# Fitting a minibinder to a helical ESAT-6-like protein

How does a small protein grip a helical surface where greasy side chains lie among charged and polar ones? It has to cover the hydrophobic groups without crowding them or stranding polar atoms away from water. The target here is an ESAT-6-like protein from Kutzneria, and the binder is an 85-residue minibinder that meets it with two helices.

Target sequence: MASNTKLTPDEVRSIAQKHNALADEVTSDQSRLRSTISQLTSVNKGQMMTKLIAVHQDWDKAMSDVVSNLHTMANTLSSAASDLQSHDESNASSVSL

Starting binder: GPEEVSEELLFKKVKFLLRRNFKAGKAFFKFAKKFYREGDPVAKQQFRQGFRIAKELAELLEDDDEEFEELLEEAEELLEEEEEQ

Predicted starting complex, target first:
Amino acid sequence: MASNTKLTPDEVRSIAQKHNALADEVTSDQSRLRSTISQLTSVNKGQMMTKLIAVHQDWDKAMSDVVSNLHTMANTLSSAASDLQSHDESNASSVSL
Amino acid sequence: GPEEVSEELLFKKVKFLLRRNFKAGKAFFKFAKKFYREGDPVAKQQFRQGFRIAKELAELLEDDDEEFEELLEEAEELLEEEEEQ
Repeated sequence: MASNTKLTPDEVRSIAQKHNALADEVTSDQSRLRSTISQLTSVNKGQMMTKLIAVHQDWDKAMSDVVSNLHTMANTLSSAASDLQSHDESNASSVSL
Repeated sequence: GPEEVSEELLFKKVKFLLRRNFKAGKAFFKFAKKFYREGDPVAKQQFRQGFRIAKELAELLEDDDEEFEELLEEAEELLEEEEEQ
């Protein structure tokens, strides 16, 4: 009896939740970083701050794209879990009796 | 000590948040490679962009944290493996 590694609907949902949790962590850190940089540029007017602001805007955009993709991946996984569970229940009903 | 946050503490906080944010981005890329058969090309491009920007920020901030340097090296290896195909 060869065994295959298979994910149950609940395991797929758990993975989806981990994707959403990671997206929330990134979003929270983005917000904290924006605030911290704003505070820093209020007290430091050096030429390096101009470059830091510009590069940080690029970073913020890159991380926003990651957050969006994590949410998309989580939604796809959640939908797949629901479809898998509905399919299994339908098959079980067909087989009984 | 004073209630106001010093400039030095703000720089340290920026470095800490950058490192944590990048670590989450690397975890994102590892999820894409592990759970999506051909590695999501969008996830790879997003992480590559983040990697280049993180290196620029680390240089600008003079971040010399050893664990972060190791994270950047690991990230570079992951991206090079995908390019070699």

All structures and effects on binding are computed rather than measured, so they may be mistaken. Every mutation is in the binder. Each variant is compared with the template, the best design so far, which changes only when mutations are carried forward.

## The stretch from the target's L33 to W59

Q: What follows from F to R at position 11 with E to L at position 56?

A: The variant is predicted to bind worse, and its placement is too uncertain to read new contacts. In the template, binder F11 rests on the target's L40, M48 and M49, and binder E56 forms a salt bridge with target K51. Putting a charge on that greasy patch or removing the bridge could each be costly.

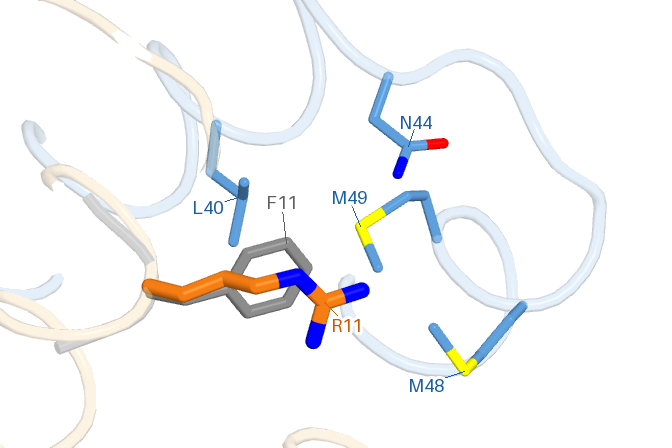
F to R at position 11 near target L40, M48 and M49, with the old side chain gray, the new one orange and target residues blue. Here and below, any dashes link polar atoms that lie close in one sampled model; the text follows the consensus of the predictions, so the two can differ.

Q: What about L to F at position 18, in the first helix?

A: Predicted binding is stronger. Both side chains lie against the target's W59, but an aromatic ring probably offers the tryptophan a broader surface. This variant becomes the template.

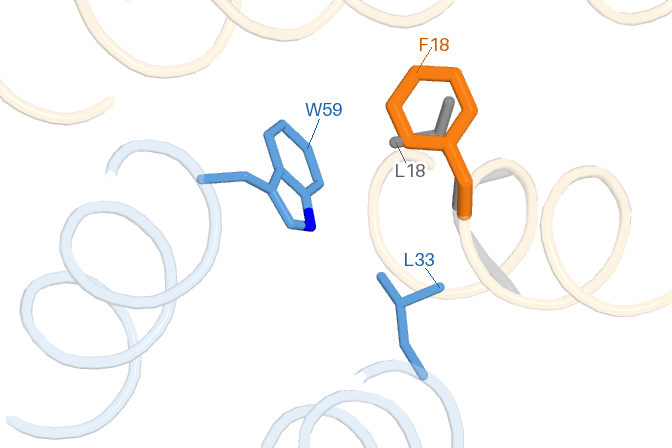
L to F at position 18, with target L33 and W59.

Q: How do N to Q at position 21 and L to M at position 57 fare together?

A: The pair is predicted to bind far better. Binder Q21 keeps the hydrogen bond to target W59, moves its backbone hydrogen bond from target V26 to D29, and also touches Q30. Binder M57 adds target H56 to the leucine's contacts with V55 and W59. Longer reach may help at either position, and both mutations are carried forward.

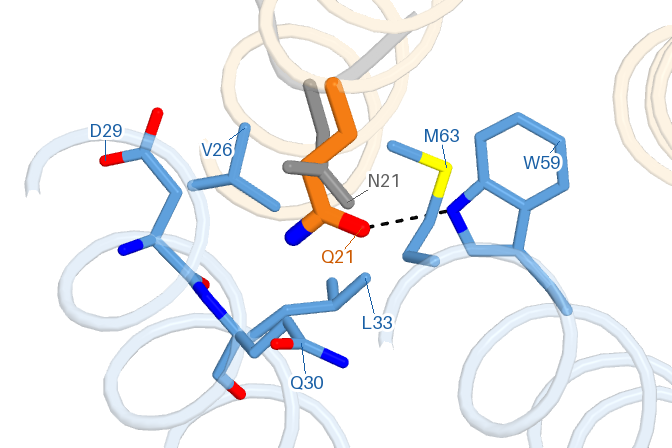
N to Q at position 21, with target V26, D29, Q30 and W59.

Q: What is the effect of V to I at position 14 with L to V at position 60?

A: Predicted binding is stronger. Binder I14 retains the target's L33, T36 and I37 and extends to L40. Position 60 keeps target K51 while trading V55 for M48 and L52. Hydrophobic packing plausibly improves, though neither mutation can be credited alone. Both join the template.

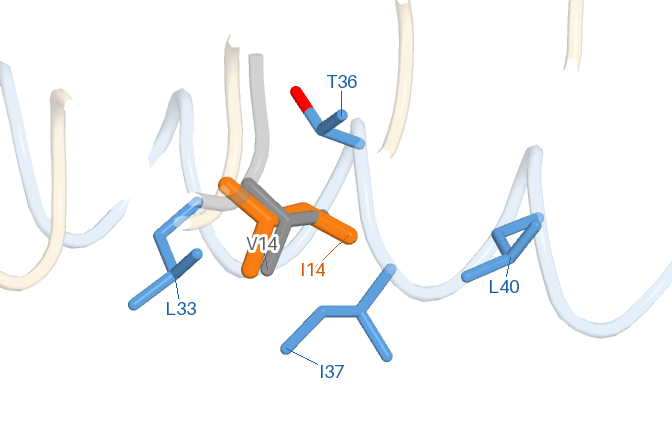
V to I at position 14, with target L33, T36, I37 and L40.

Q: And F to M at position 11?

A: Predicted binding is about the same. The phenylalanine sits against the target's L40, M48 and M49, whereas methionine only grazes L40 and M49. A looser hydrophobic side chain seems sufficient here, but the template keeps F11.

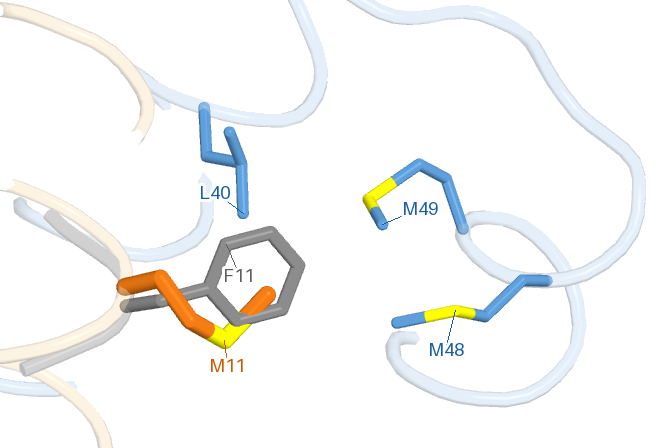
F to M at position 11, with target L40, M48 and M49.

## The target's W59 and its surroundings

Q: What happens with A to R at position 27 and G to A at position 50?

A: This variant is predicted to bind far worse, and it adopts a different pose. Binder A27 has no stable contact, while R27 brushes the target's V55 and D58. Binder G50 only skims target W59 and A62, while A50 presses on W59. Added bulk at either position may disfavor the original arrangement.

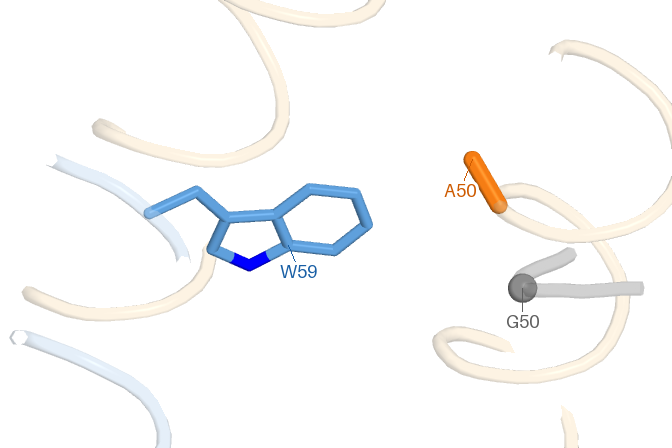
G to A at position 50 beside target W59, with the old binder laid onto the new pose.

Q: How does A to T at position 54, in the second helix, fare?

A: Predicted binding is much weaker. Both residues touch the target's W59, while nearby binder M57 gains W59 and loses target L52. The space beside the tryptophan may be too tight for anything much larger than a methyl group, and threonine also suits a helix less well.

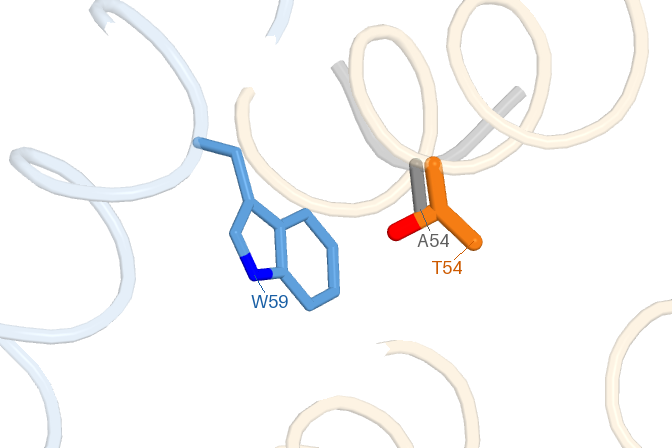
A to T at position 54, with target W59.

Q: What comes of Q to E at position 21 with F to V at position 35?

A: Predicted binding hardly changes, so the template stands. Binder E21 keeps glutamine's packing partners and a hydrogen bond to target W59, and bonds to the backbone of target Q30 instead of D29. Binder V35 holds target M73 but loses T76 and L77, which suggests that those outer contacts are dispensable.

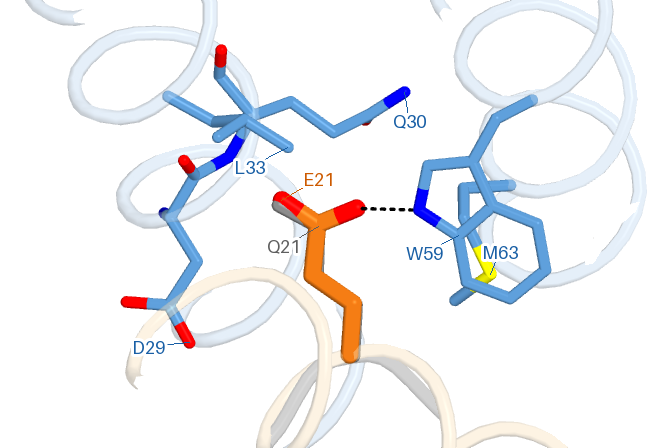
Q to E at position 21, with target D29, Q30, W59 and M63.

Q: What about Q to L at position 21 with F to P at position 28?

A: The variant is predicted to bind worse. Binder L21 adds contacts with the target's V26 and L33 but cannot make either of glutamine's hydrogen bonds. Binder P28 keeps target L70 and M73 and gives up H19 and N69. Lost hydrogen bonds, the missing ring and proline's strain on the helix could all contribute.

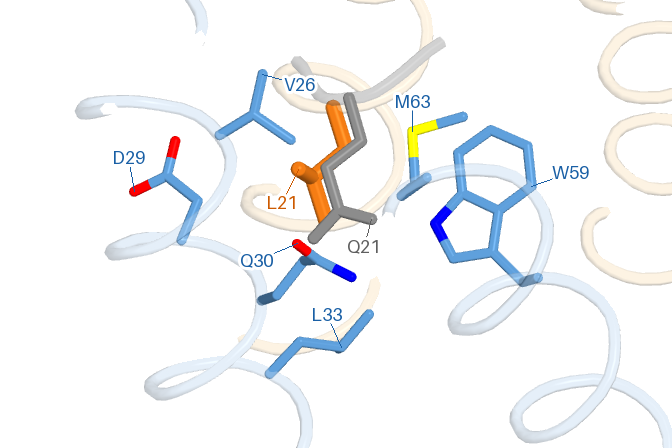
Q to L at position 21, with target V26, D29, L33 and W59.

Q: What does I to L at position 53 do?

A: Predicted binding is weaker. Both isomers lie against the target's D58 and W59, so the local contacts do not explain the result. Farther off, binder E7, F31 and F35 each lose a contact and F28 gains one, perhaps reflecting a small shift along the interface.

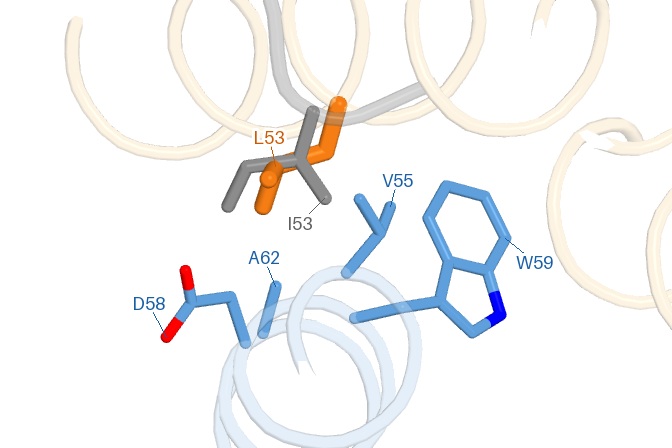
I to L at position 53, with target D58 and W59.

## The target's M73, L40 and D58 patches

Q: How does Y to G at position 36 turn out?

A: It is predicted to bind about as well as the template, which keeps Y36. The tyrosine touches the target's M73, and glycine makes no lasting contact. Binder F28, F31 and F35 also cover M73, which may make the tyrosine redundant.

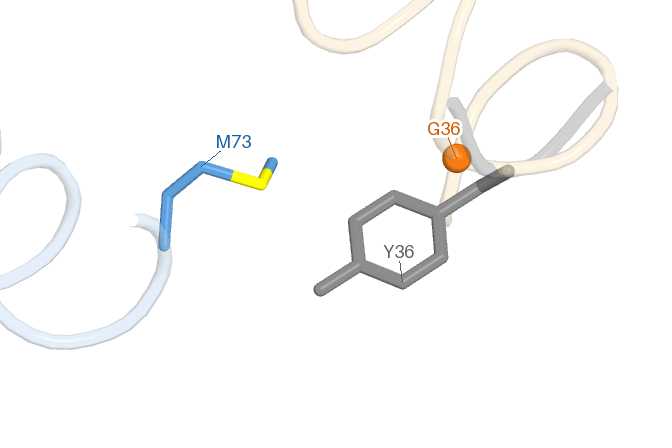
Y to G at position 36, with target M73.

Q: What follows from L to Y at position 10 with G to F at position 25?

A: Predicted binding is essentially unchanged, and neither mutation is kept. Binder Y10 meets the same target residues as leucine: T36, Q39 and L40. Binder F25 settles on target W59, M63 and V66, where glycine only skims the last two. That gain may be offset, because binder Q21 loses its backbone hydrogen bond and binder R20 its salt bridge to target E25.

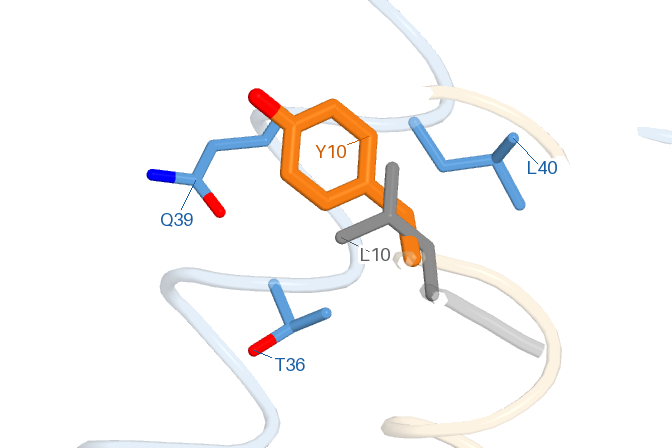
L to Y at position 10, with target T36, Q39 and L40.

Q: And G to L at position 25 with I to K at position 53?

A: Predicted binding stays level, leaving the template in place. Binder L25 reaches the target's W59 and M63. Binder K53 preserves isoleucine's contacts with target D58 and W59 and adds a salt bridge to D58. An exposed bridge may gain little, since both charges are already well solvated, or the two mutations may cancel.

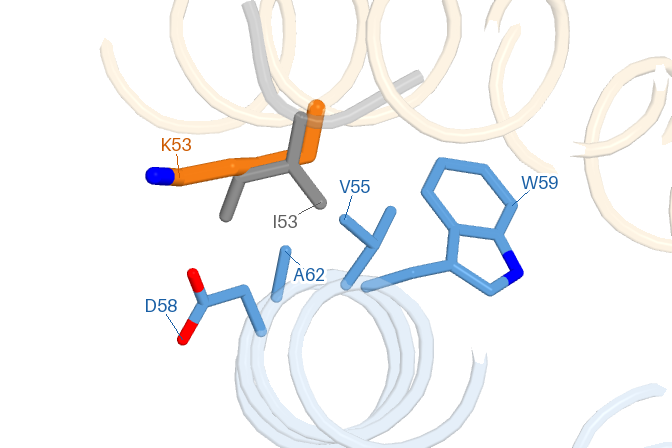
I to K at position 53, with target D58 and W59.

Q: What is the effect of F to D at position 28 with L to V at position 61?

A: The pair is predicted to bind worse. Binder D28 gains a hydrogen bond to target N69 and a contact with V66, but loses H19 and M73 and places a charge beside L70. Binder V61 scarcely reaches target L52, on which leucine rests. Thinner hydrophobic cover at either site could be responsible.

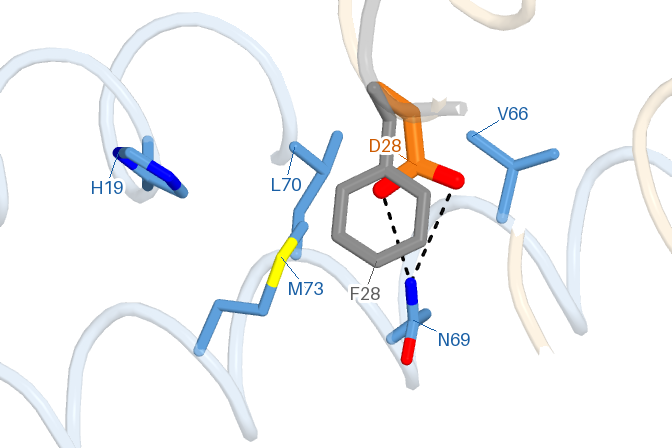
F to D at position 28, with target H19, N69, L70 and M73.

## The target's W59, L52 and L33

Q: What happens with Q to L at position 21 and A to M at position 54?

A: Predicted binding is far weaker. Binder L21 again gains the target's V26 and L33 while forfeiting both hydrogen bonds. Binder M54 loses alanine's contact with target W59 and finds no stable replacement. This fits the idea of a tight space at position 54, although the two effects cannot be separated.

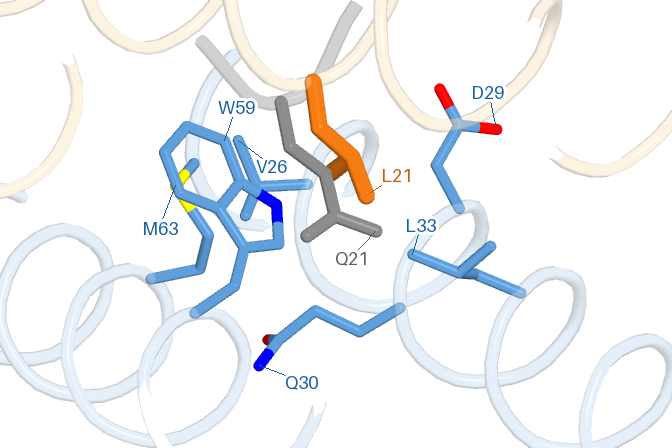
Q to L at position 21, with target V26, D29, W59 and M63.

Q: How does L to F at position 61 fare?

A: The variant is predicted to bind much worse. Leucine lies on the target's L52, but phenylalanine makes no sustained contact, and binder A54 also loses target W59. The ring probably fits poorly and disturbs the seating of the second helix.

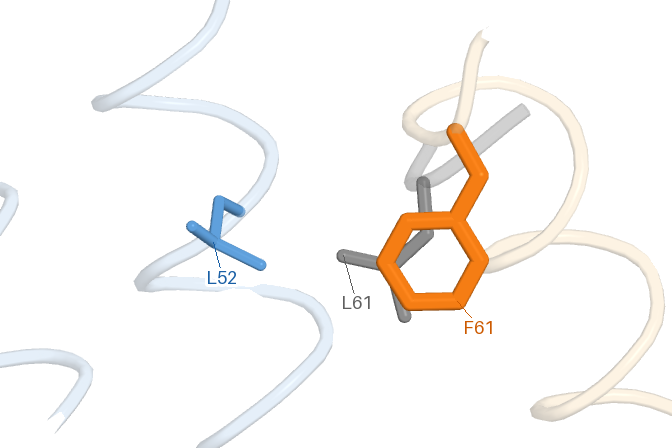
L to F at position 61, with target L52.

Q: What comes of L to F at position 17 with F to L at position 35?

A: Predicted binding is similar, and neither mutation is adopted. Binder F17 touches the target's D29, R32 and L33, just as leucine does, so there appears to be room for a ring. Binder L35, like valine earlier, keeps target M73 and lets go of T76 and L77.

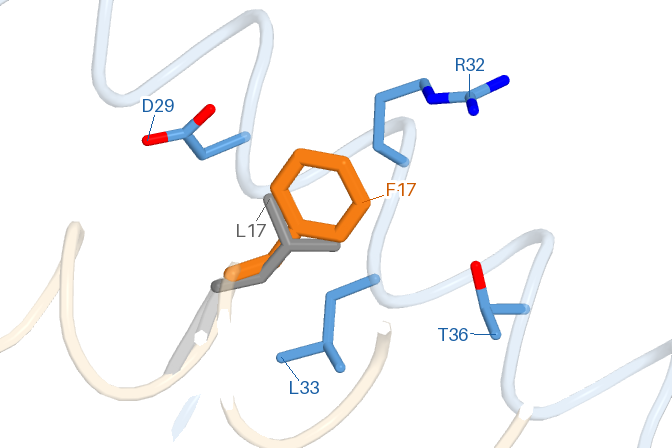
L to F at position 17, with target D29, R32 and L33.

Q: What about L to E at position 17?

A: Predicted binding is much weaker. Glutamate still touches the target's R32 and L33, but loses D29 and forms no salt bridge with R32. A carboxylate is probably unwelcome between the greasy L33 and the acidic D29.

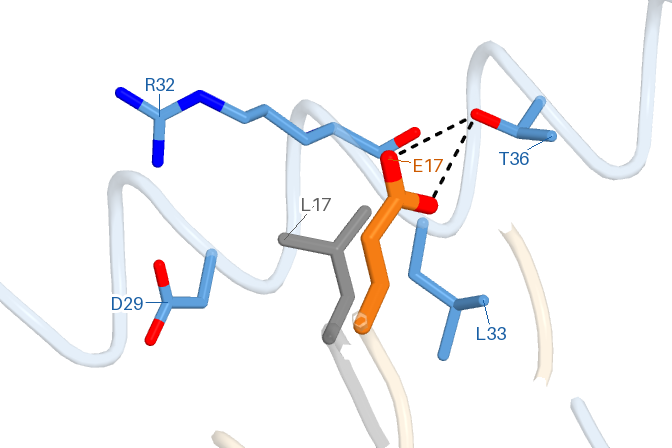
L to E at position 17, with target D29, R32 and L33.

Q: What follows from L to M at position 17 with F to A at position 18?

A: The variant is predicted to bind far worse. Binder M17 keeps the target's R32 and L33 and exchanges D29 for T36. Binder A18 still touches target W59, but with a methyl group in place of a ring. Lost cover on the tryptophan is a plausible cause, given the earlier gain from phenylalanine, though methionine may share the cost.

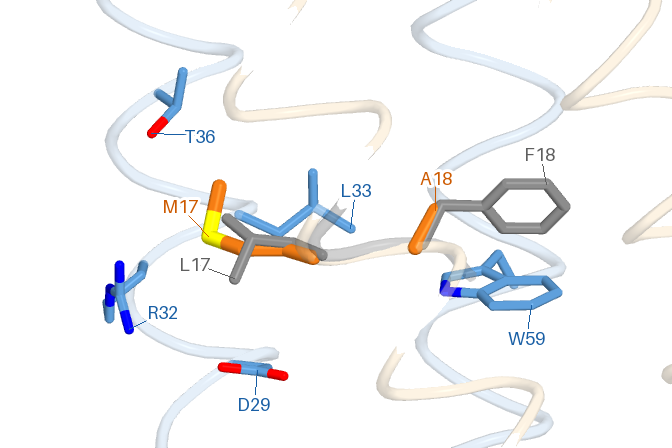
L to M at position 17 and F to A at position 18, with target D29, R32, L33, T36 and W59.

## What this target wants from a binder

The best design carries V to I at position 14, L to F at 18, N to Q at 21, L to M at 57 and L to V at 60. It is predicted to bind far better than the starting binder, with a confidently modelled interface.

Final binder: GPEEVSEELLFKKIKFLFRRQFKAGKAFFKFAKKFYREGDPVAKQQFRQGFRIAKEMAEVLEDDDEEFEELLEEAEELLEEEEEQ

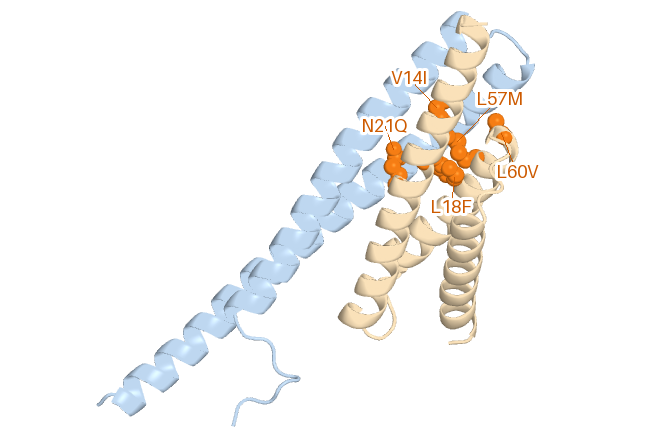
The final complex, with the target pale blue, the binder pale orange and side chains that differ from the start as orange spheres.

The predictions favor a close fit around the target's W59: an aromatic ring at binder position 18, a glutamine-length hydrogen-bonding side chain at 21, alanine at 54 and isoleucine over leucine at 53. On one side, they favor hydrophobic residues at binder positions 11, 14 and 17 over target L33, L40 and M49, and M57, V60 and L61 around target L52. On the other, binder F28 covers target L70 and M73, while positions 35 and 36 tolerate smaller residues. The preferences at 14, 21, 28, 57 and 60 rest on paired mutations.

The clearest things to avoid, by these predictions, are threonine at binder position 54, phenylalanine at 61 and glutamate at 17. Paired mutations also caution against charges at 11 or 28, leucine at 21, alanine at 18, and added bulk at 27, 50 or 54.